# Designing a minibinder against an OsmC family protein

The target is an OsmC family protein from a Pseudobdellovibrionaceae bacterium.

Target sequence: MKLPLQFQVKCHSQSGIQKVWSIDSYGQQTLCAIPSEFGGPGGGLSPEDLFAQALTNCFIATFKVYAENSKLTFSDVQVDTNLTVNMNDNKKVTMHSCHFDIRLYQTPQPEKAELLIKKSFESGFILNSVKTELSYSLQICE

Starting binder sequence: GRYRRILYGYKKKSANLEEFLKEFYENHNVEKFYVEQYDDDDPNSDWVYLTVDAYFKTDEDAKNVQ

Structure prediction before any mutation:
């Protein structure tokens, strides 16, 4: 891997909390909005949604790389992520904790899968670039 | 089936097994369950692990474990 690497994002928005906007990476646009919980219109991904997606995506990408390198196969991996926004000890609103409910289907090597999932959380770049308290549950399924 | 085996991982959580047992029972509709705590093989790891073997009261209850 050659470092440094750069990833670019473009964004624009009109004024007003009721105005949705879009965010673009390489022509792939995502509709964004302030969530109704914060007084916005909803109907698009909030910053909090995108944060949870980045963590989930980091896990998926990291785990798939570890699985490929270790010749671990499976038919599907499902992740249901729950990000909790809450106040910290300094009374500041933060991305406080995030839980990943992971279900891995039809792997011949369940013990290796458990190990590689542990390694994914220990080494994932985005997963290790946040102050958020992380946890997961893992079920190996048929 | 009503049986599930779940592995839980927690980063930098102060493990209190008694508190986990209480919360798991309160948050899930279980008939019985067994918990074992494991340390990471890496002594420098921040992670704490729990394995749960749970028998839920119904198949639907088992499907909803998180």
């Amino acid at each position: 891997m050659k470092l440094p690497l750069q990833f670019q994002v473009k964004c624009h928005s009109q004024s007003g909390i009721q105005k949705v906007w879009s965010i673009d990476s390489y022509g792939q646009q995502t509709l964004c909005a302030i969530p109704s919980e914060f007084g916005g219109p909803g109907g698009g991904l909030s910053p909090e949604d995108l944060f949870a997606q980045a963590l989930t995506n980091c896990f998926i990408a990291t785990f798939k790389v570890y699985a490929e390198n270790s010749k671990l196969t499976f038919s599907d991996v499902q992740v249901d992520t729950n990000l909790t926004v809450n106040m910290n000890d300094n009374k500041k609103v933060t991305m406080h904790s995030c839980h990943f409910d992971i279900r891995l289907y039809q792997t011949p090597q369940p013990e290796k899968a458990e190990l590689l999932i542990k390694k994914s959380f220990e080494s994932g770049f985005i997963l290790n670039s946040v102050k958020t308290e992380l946890s997961y549950s893992l079920q190996i399924c048929e | 089936g009503r049986y599930r085996r779940i592995l839980y991982g927690y980063k930098k959580k102060s493990a209190n097994l008694e508190e986990f047992l209480k919360e798991f029972y309160e948050n899930h509709n279980v008939e019985k369950f067994y918990v074992e705590q494991y340390d990471d093989d890496d002594p420098n790891s921040d992670w704490v692990y729990l394995t749960v073997d749970a028998y839920f009261k119904t198949d639907e209850d088992a499907k909803n474990v998180q």

All structures and binding outcomes described here are computed predictions, not measurements.

## 1. Arg4Ala and Arg5Ile

In the binder's first strand, Arg4 grazes target Gln139, and Arg5 grazes target Leu138 and Gln139. What happens when they become alanine and isoleucine?

Predicted binding is about the same, so the starting sequence remains the working design. The new residues keep those light contacts, and binder Tyr38 gains a hydrogen bond to target Glu114. Neither arginine seems essential.

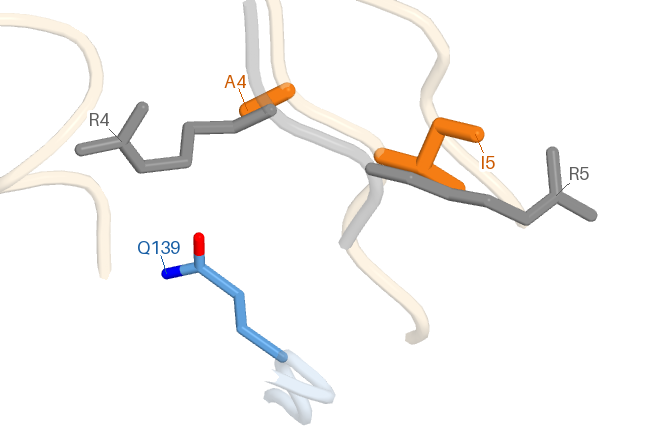
Arg4Ala and Arg5Ile beside target Gln139, with old side chains gray, new ones orange and target residues blue. Here and below, any dashes link polar atoms that lie close in one sampled model; a bond that most other predictions lack is treated as absent in the text.

## 2. Arg4Tyr, Tyr8Lys and Tyr10Lys

Further along that strand, Tyr8 rests on target Ser137 and Tyr10 on target Ser135. How does the binder fare with lysine at both positions and tyrosine replacing the peripheral Arg4?

The predicted loss is large, and the model cannot place the binder reliably. Flexible, charged lysines probably cover the small serines less well than flat rings do, though the mutations are not tested separately.

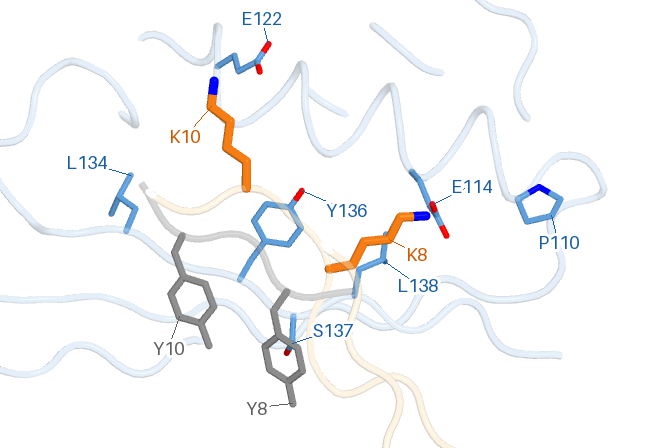
Tyr8Lys and Tyr10Lys overlaid on the working design's pose, near target Leu134, Tyr136, Ser137 and Leu138.

## 3. Arg4Pro, Leu7His and Lys11Glu

Binder Leu7 contacts target Glu114 and Leu138, while binder Lys11 hydrogen-bonds to target Asn128. Their backbones pair with target Leu138 and Leu134, respectively. What follows from Leu7His and Lys11Glu, together with Arg4Pro near target Gln139?

By the model, this design is far less likely to bind, and no dependable complex emerges. Any of the three could contribute: proline can distort a strand, histidine is more polar than leucine, and glutamate reverses lysine's charge.

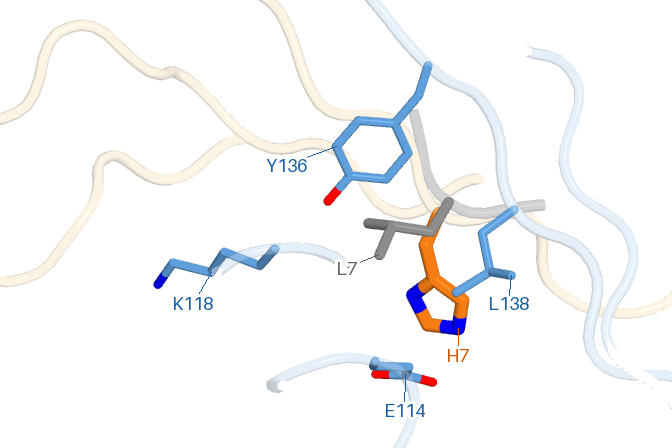
Leu7His with target Glu114, Lys118, Tyr136 and Leu138.

## 4. Arg4Leu, Arg5Thr and Tyr8Asp

Binder Arg4 and Arg5 only skim the target around Gln139, whereas Tyr8 lies against target Ser137. What if they become leucine, threonine and aspartate?

The combination is computed to be strongly unfavorable, leaving the binder's position uncertain. Since both arginines are replaceable in design 1, suspicion falls on Tyr8Asp. Aspartate is short, charged and generally poorly suited to strands.

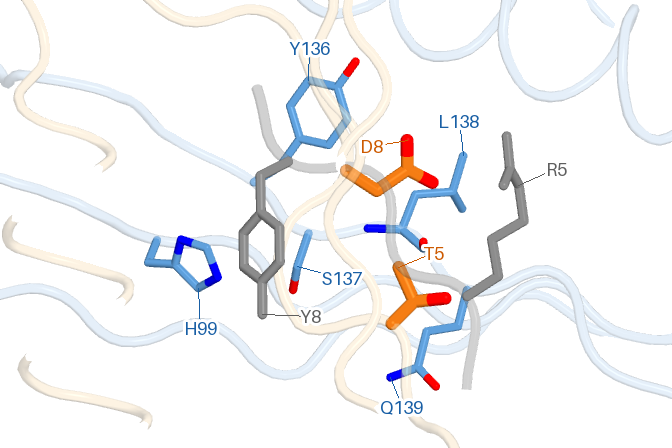
Tyr8Asp and Arg5Thr overlaid on the working design's pose, near target His99, Ser137, Leu138 and Gln139.

## 5. Tyr10Arg and Lys63Arg

Binder Tyr10 covers target Ser135, and Lys63, in the binder's second helix, brushes target Arg103. What does arginine do at both positions?

It brings a large predicted loss, with no well-defined binding arrangement. As in design 2, a long, positive side chain replaces the Tyr10 ring, a likelier cause than the conservative exchange at position 63.

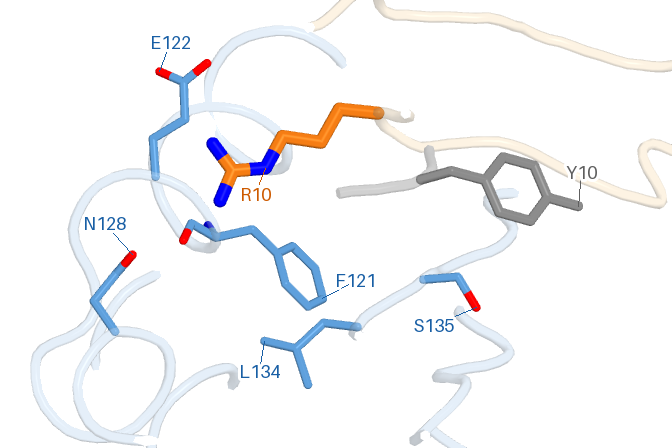
Tyr10Arg overlaid on the working design's pose, near target Phe121, Asn128, Leu134 and Ser135.

## 6. Tyr8Glu and Gln66Met

The binder's last residue, Gln66, lightly touches target His99, Asp101 and Ser137, the serine that binder Tyr8 covers. How does the model respond to Gln66Met with Tyr8Glu?

Binding is predicted to be much less likely, and no trustworthy contacts can be assigned. Every design with a charge at position 8 has fared badly, suggesting that the ring matters, although each carries other mutations too.

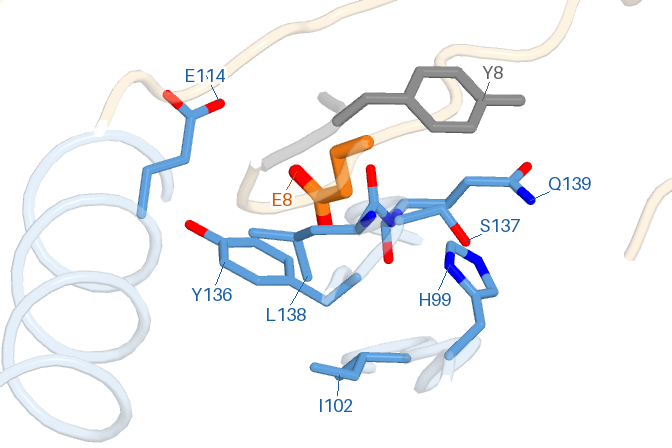
Tyr8Glu overlaid on the working design's pose, near target His99, Tyr136, Ser137 and Gln139.

## 7. Leu21Lys

Leu21, in the binder's first helix, has no lasting contact with the target. What is the effect of lysine here?

This single mutation is computed to be highly unfavorable, and the binder has no convincing placement. The contacts do not explain why. A charge replacing a hydrophobic residue might disturb the binder's own packing.

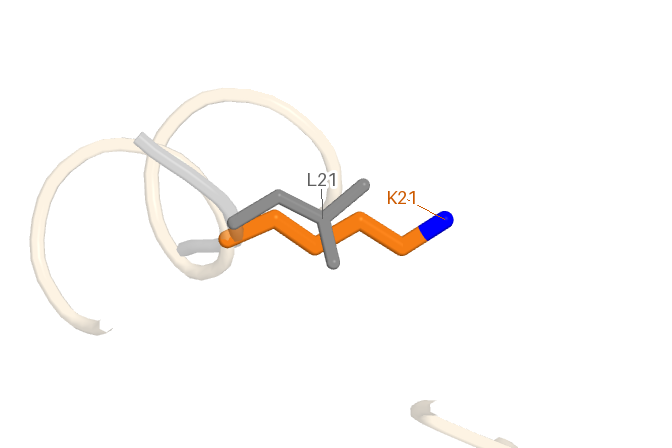
Leu21Lys overlaid on the working design's pose, with no target residue close enough to draw.

## 8. Ala15Val and Asp41Glu

Ala15 and Asp41 lie in binder loops, and neither consistently touches the target. What comes of enlarging them to valine and glutamate?

The result is a predicted gain, and both mutations enter the working design. Neither new residue makes steady contact with the target, so the benefit may be indirect, perhaps through loop shape. It cannot be assigned to either mutation alone.

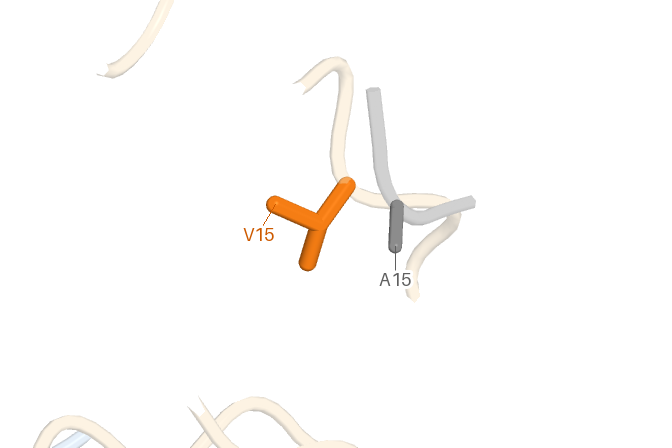
Ala15Val, with no target residue close enough to draw.

## 9. Lys63Arg

In the new working design, binder Lys63 makes a backbone hydrogen bond to target Arg103. What does Lys63Arg do by itself?

Predicted binding is essentially unchanged, and the mutation is not kept. Arg63 makes the same bond and preserves the charge. This points further toward Tyr10Arg as the problem in design 5, though the backgrounds differ.

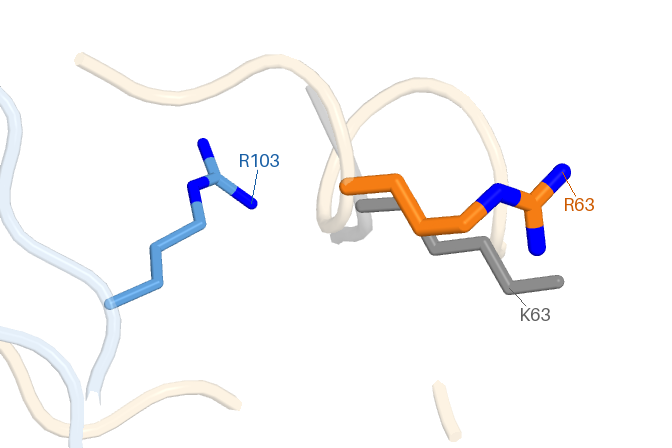
Lys63Arg beside target Arg103.

## 10. Tyr38Ala

Tyr38 reaches from a binder loop to hydrogen-bond with target Lys118. What happens when it is trimmed to alanine?

The design is more likely to bind, by the model, and Tyr38Ala is carried forward. Ala38 has no steady target contact, but binder Leu7 now packs against target Lys118, and binder Lys11 against target Leu134. Removing the ring may let the first strand sit more snugly, outweighing the lost bond.

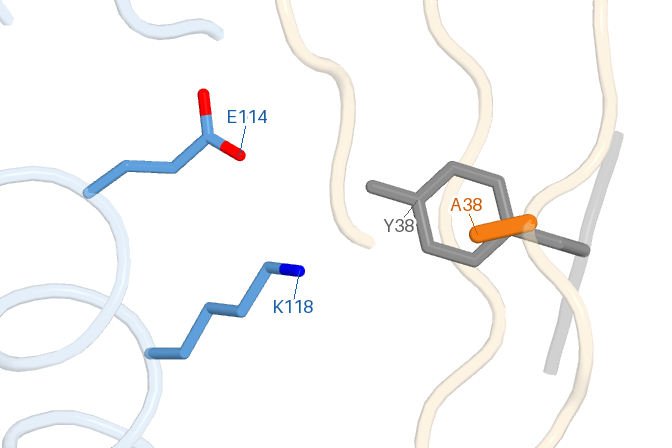
Tyr38Ala with target Glu114 and Lys118.

## 11. Arg5Leu

Binder Arg5 makes only glancing contact with target Leu138 and Gln139. How does leucine compare?

It is computed to be unfavorable, so Arg5 stays. Leu5 touches the same residues just as lightly. Binder Val65 gains a backbone hydrogen bond to target Gln139, but binder Ile6 loses its packing against target Ser137, suggesting a shifted strand. Isoleucine is tolerated at position 5 in design 1, so a need for positive charge is an unlikely explanation.

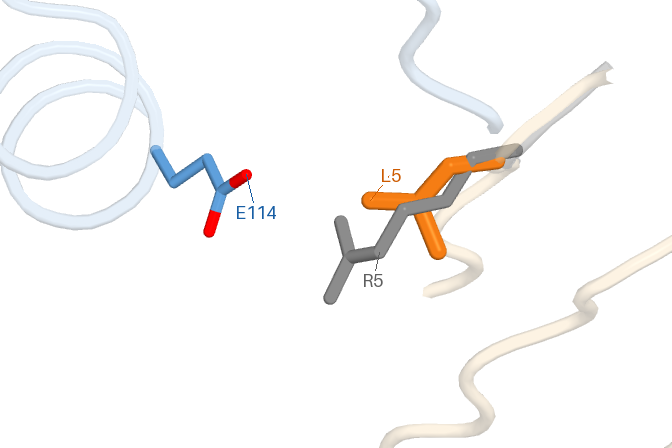
Arg5Leu with target Glu114.

## 12. Lys11Ala and Tyr49His

Binder Lys11 bonds to target Asn128 and both pairs with and leans on target Leu134. Tyr49, in the binder's third strand, lies against target Lys118 and hydrogen-bonds to target Glu122. What if they shrink to alanine and histidine?

A large predicted loss follows, without a reliable pose. Alanine cannot form side-chain hydrogen bonds, and histidine lacks tyrosine's reach. Either change, or both, may remove an anchor.

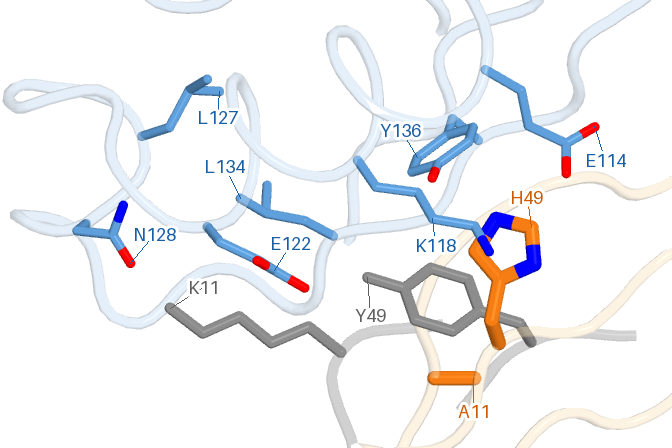
Lys11Ala and Tyr49His overlaid on the working design's pose, near target Lys118, Glu122, Asn128 and Leu134.

## 13. Asn44Lys, Thr51Ile and Lys63Arg

Binder Asn44, in a loop, and Thr51, in the third strand, make no persistent target contact, while Lys63 bonds to target Arg103. What do lysine, isoleucine and arginine bring to these respective positions?

The prediction stays about level, and the working design is unchanged. Lys44 and Ile51 remain outside the interface and Arg63 keeps the backbone bond, so the target probably meets much the same surface.

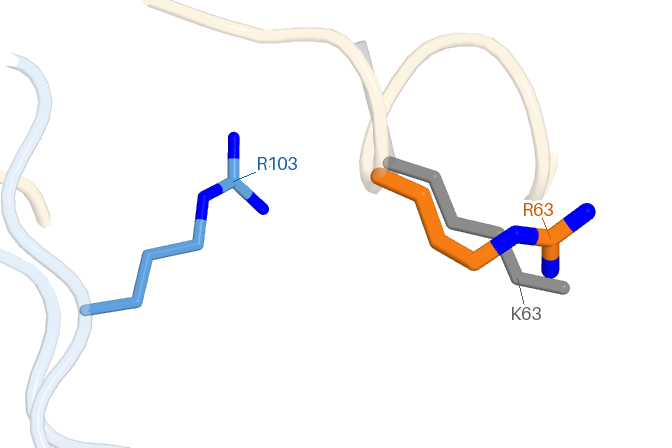
Lys63Arg with target Arg103.

## 14. Leu7Phe, Leu21Lys and Lys63Arg

Binder Leu7 sits against target Glu114, Lys118 and Leu138, Leu21 is off the interface, and Lys63 bonds to target Arg103. How does Leu7Phe fare alongside Leu21Lys and Lys63Arg?

The combination is computed to be favorable, and all three join the working design. Phe7 keeps the Glu114 and Leu138 contacts, including the backbone pairing, but not the Lys118 contact. Arg63 keeps its bond, and Lys21 has no steady target partner.

Because Lys63Arg is neutral earlier, a better fit of the broad phenylalanine ring is a plausible but unproven cause. Leu21Lys, so damaging in design 7, is accommodated here, so any disturbance it causes apparently depends on the rest of the sequence.

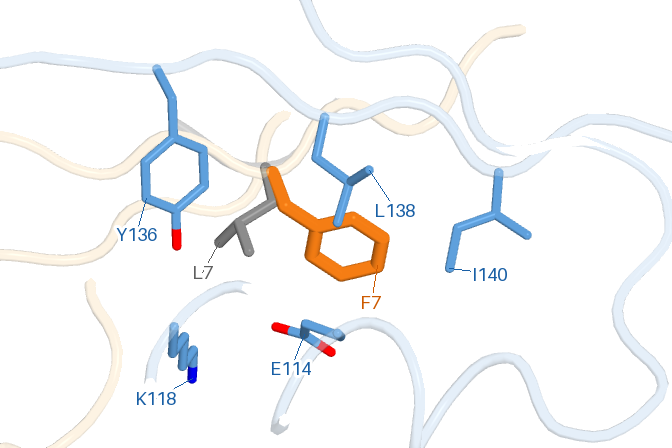
Leu7Phe among target Glu114, Lys118, Tyr136, Leu138 and Ile140.

## 15. Arg63Trp and Val65Leu

Binder Arg63 and the nearby loop residue Val65 each make a backbone hydrogen bond to target Arg103. What happens with tryptophan and leucine in their places?

By the model, the design is less likely to bind, and it is set aside. Leu65 keeps its bond and adds packing against target Gln139, but Trp63 loses steady contact and binder Ile6 comes off target Ser137. The added bulk may displace this end of the interface.

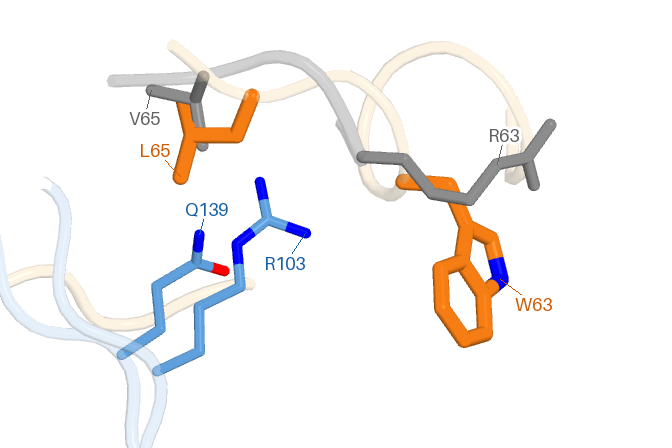
Arg63Trp and Val65Leu with target Arg103 and Gln139.

## 16. Val65Trp

What if binder Val65, with its backbone bond to target Arg103, alone becomes tryptophan?

The outcome is a predicted loss, so valine stays. Trp65 packs against and hydrogen-bonds to target Gln139, but positions 63 and 65 both lose their bonds to Arg103. Binder Ile6 also loses its packing with target Ser137, and binder Trp47 with target Glu122. As in designs 11 and 15, a new Gln139 contact seems not to repay what is lost elsewhere.

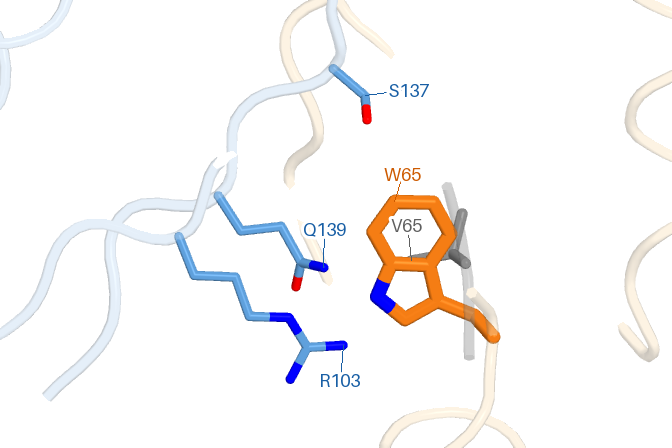
Val65Trp with target Arg103, Ser137 and Gln139.

## What this target wants from a binder

Design 14 is the best overall and, by the model, far more likely to bind than the start. It carries Leu7Phe, Ala15Val, Leu21Lys, Tyr38Ala, Asp41Glu and Lys63Arg, and its interface is confidently predicted.

Final binder sequence: GRYRRIFYGYKKKSVNLEEFKKEFYENHNVEKFYVEQADDEDPNSDWVYLTVDAYFKTDEDARNVQ

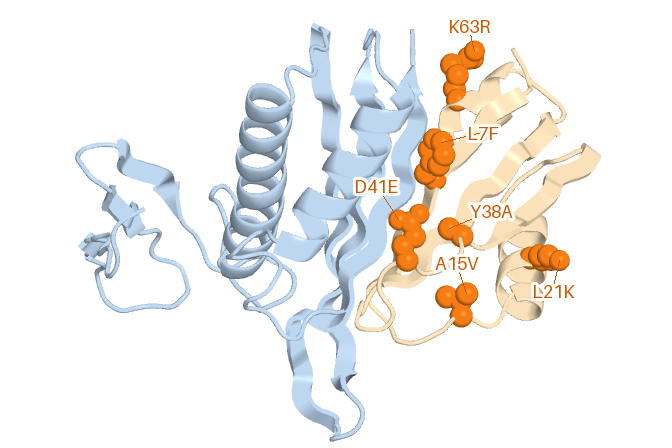
The final complex, with the target pale blue, the binder pale orange and side chains that differ from the start as orange spheres.

The predictions favor a binder strand paired with the target's strand, with binder Phe7, Gly9 and Lys11 making backbone hydrogen bonds to target Leu138, Tyr136 and Leu134. Along it, they favor hydrophobic side chains at positions 6 and 7, tyrosines at 8 and 10 over target Ser137 and Ser135, and a lysine at 11 that reaches target Asn128.

Beside the strand, the favored designs keep large aromatics. Binder Trp47, never mutated here, covers target Phe121, Glu122, Leu134 and Tyr136, while binder Tyr49 meets target Lys118, Glu122 and Tyr136. Alanine is preferred to tyrosine at binder position 38. Lysine or arginine at 63, with valine at 65, preserves the backbone bonds to target Arg103.

The predictions argue against charges at binder positions 8 and 10, and against disturbing Lys11 and Tyr49, although that evidence comes from combined mutations. They also disfavor leucine at 5 and extra bulk at 65, both of which come with the loss of Ile6's packing against target Ser137.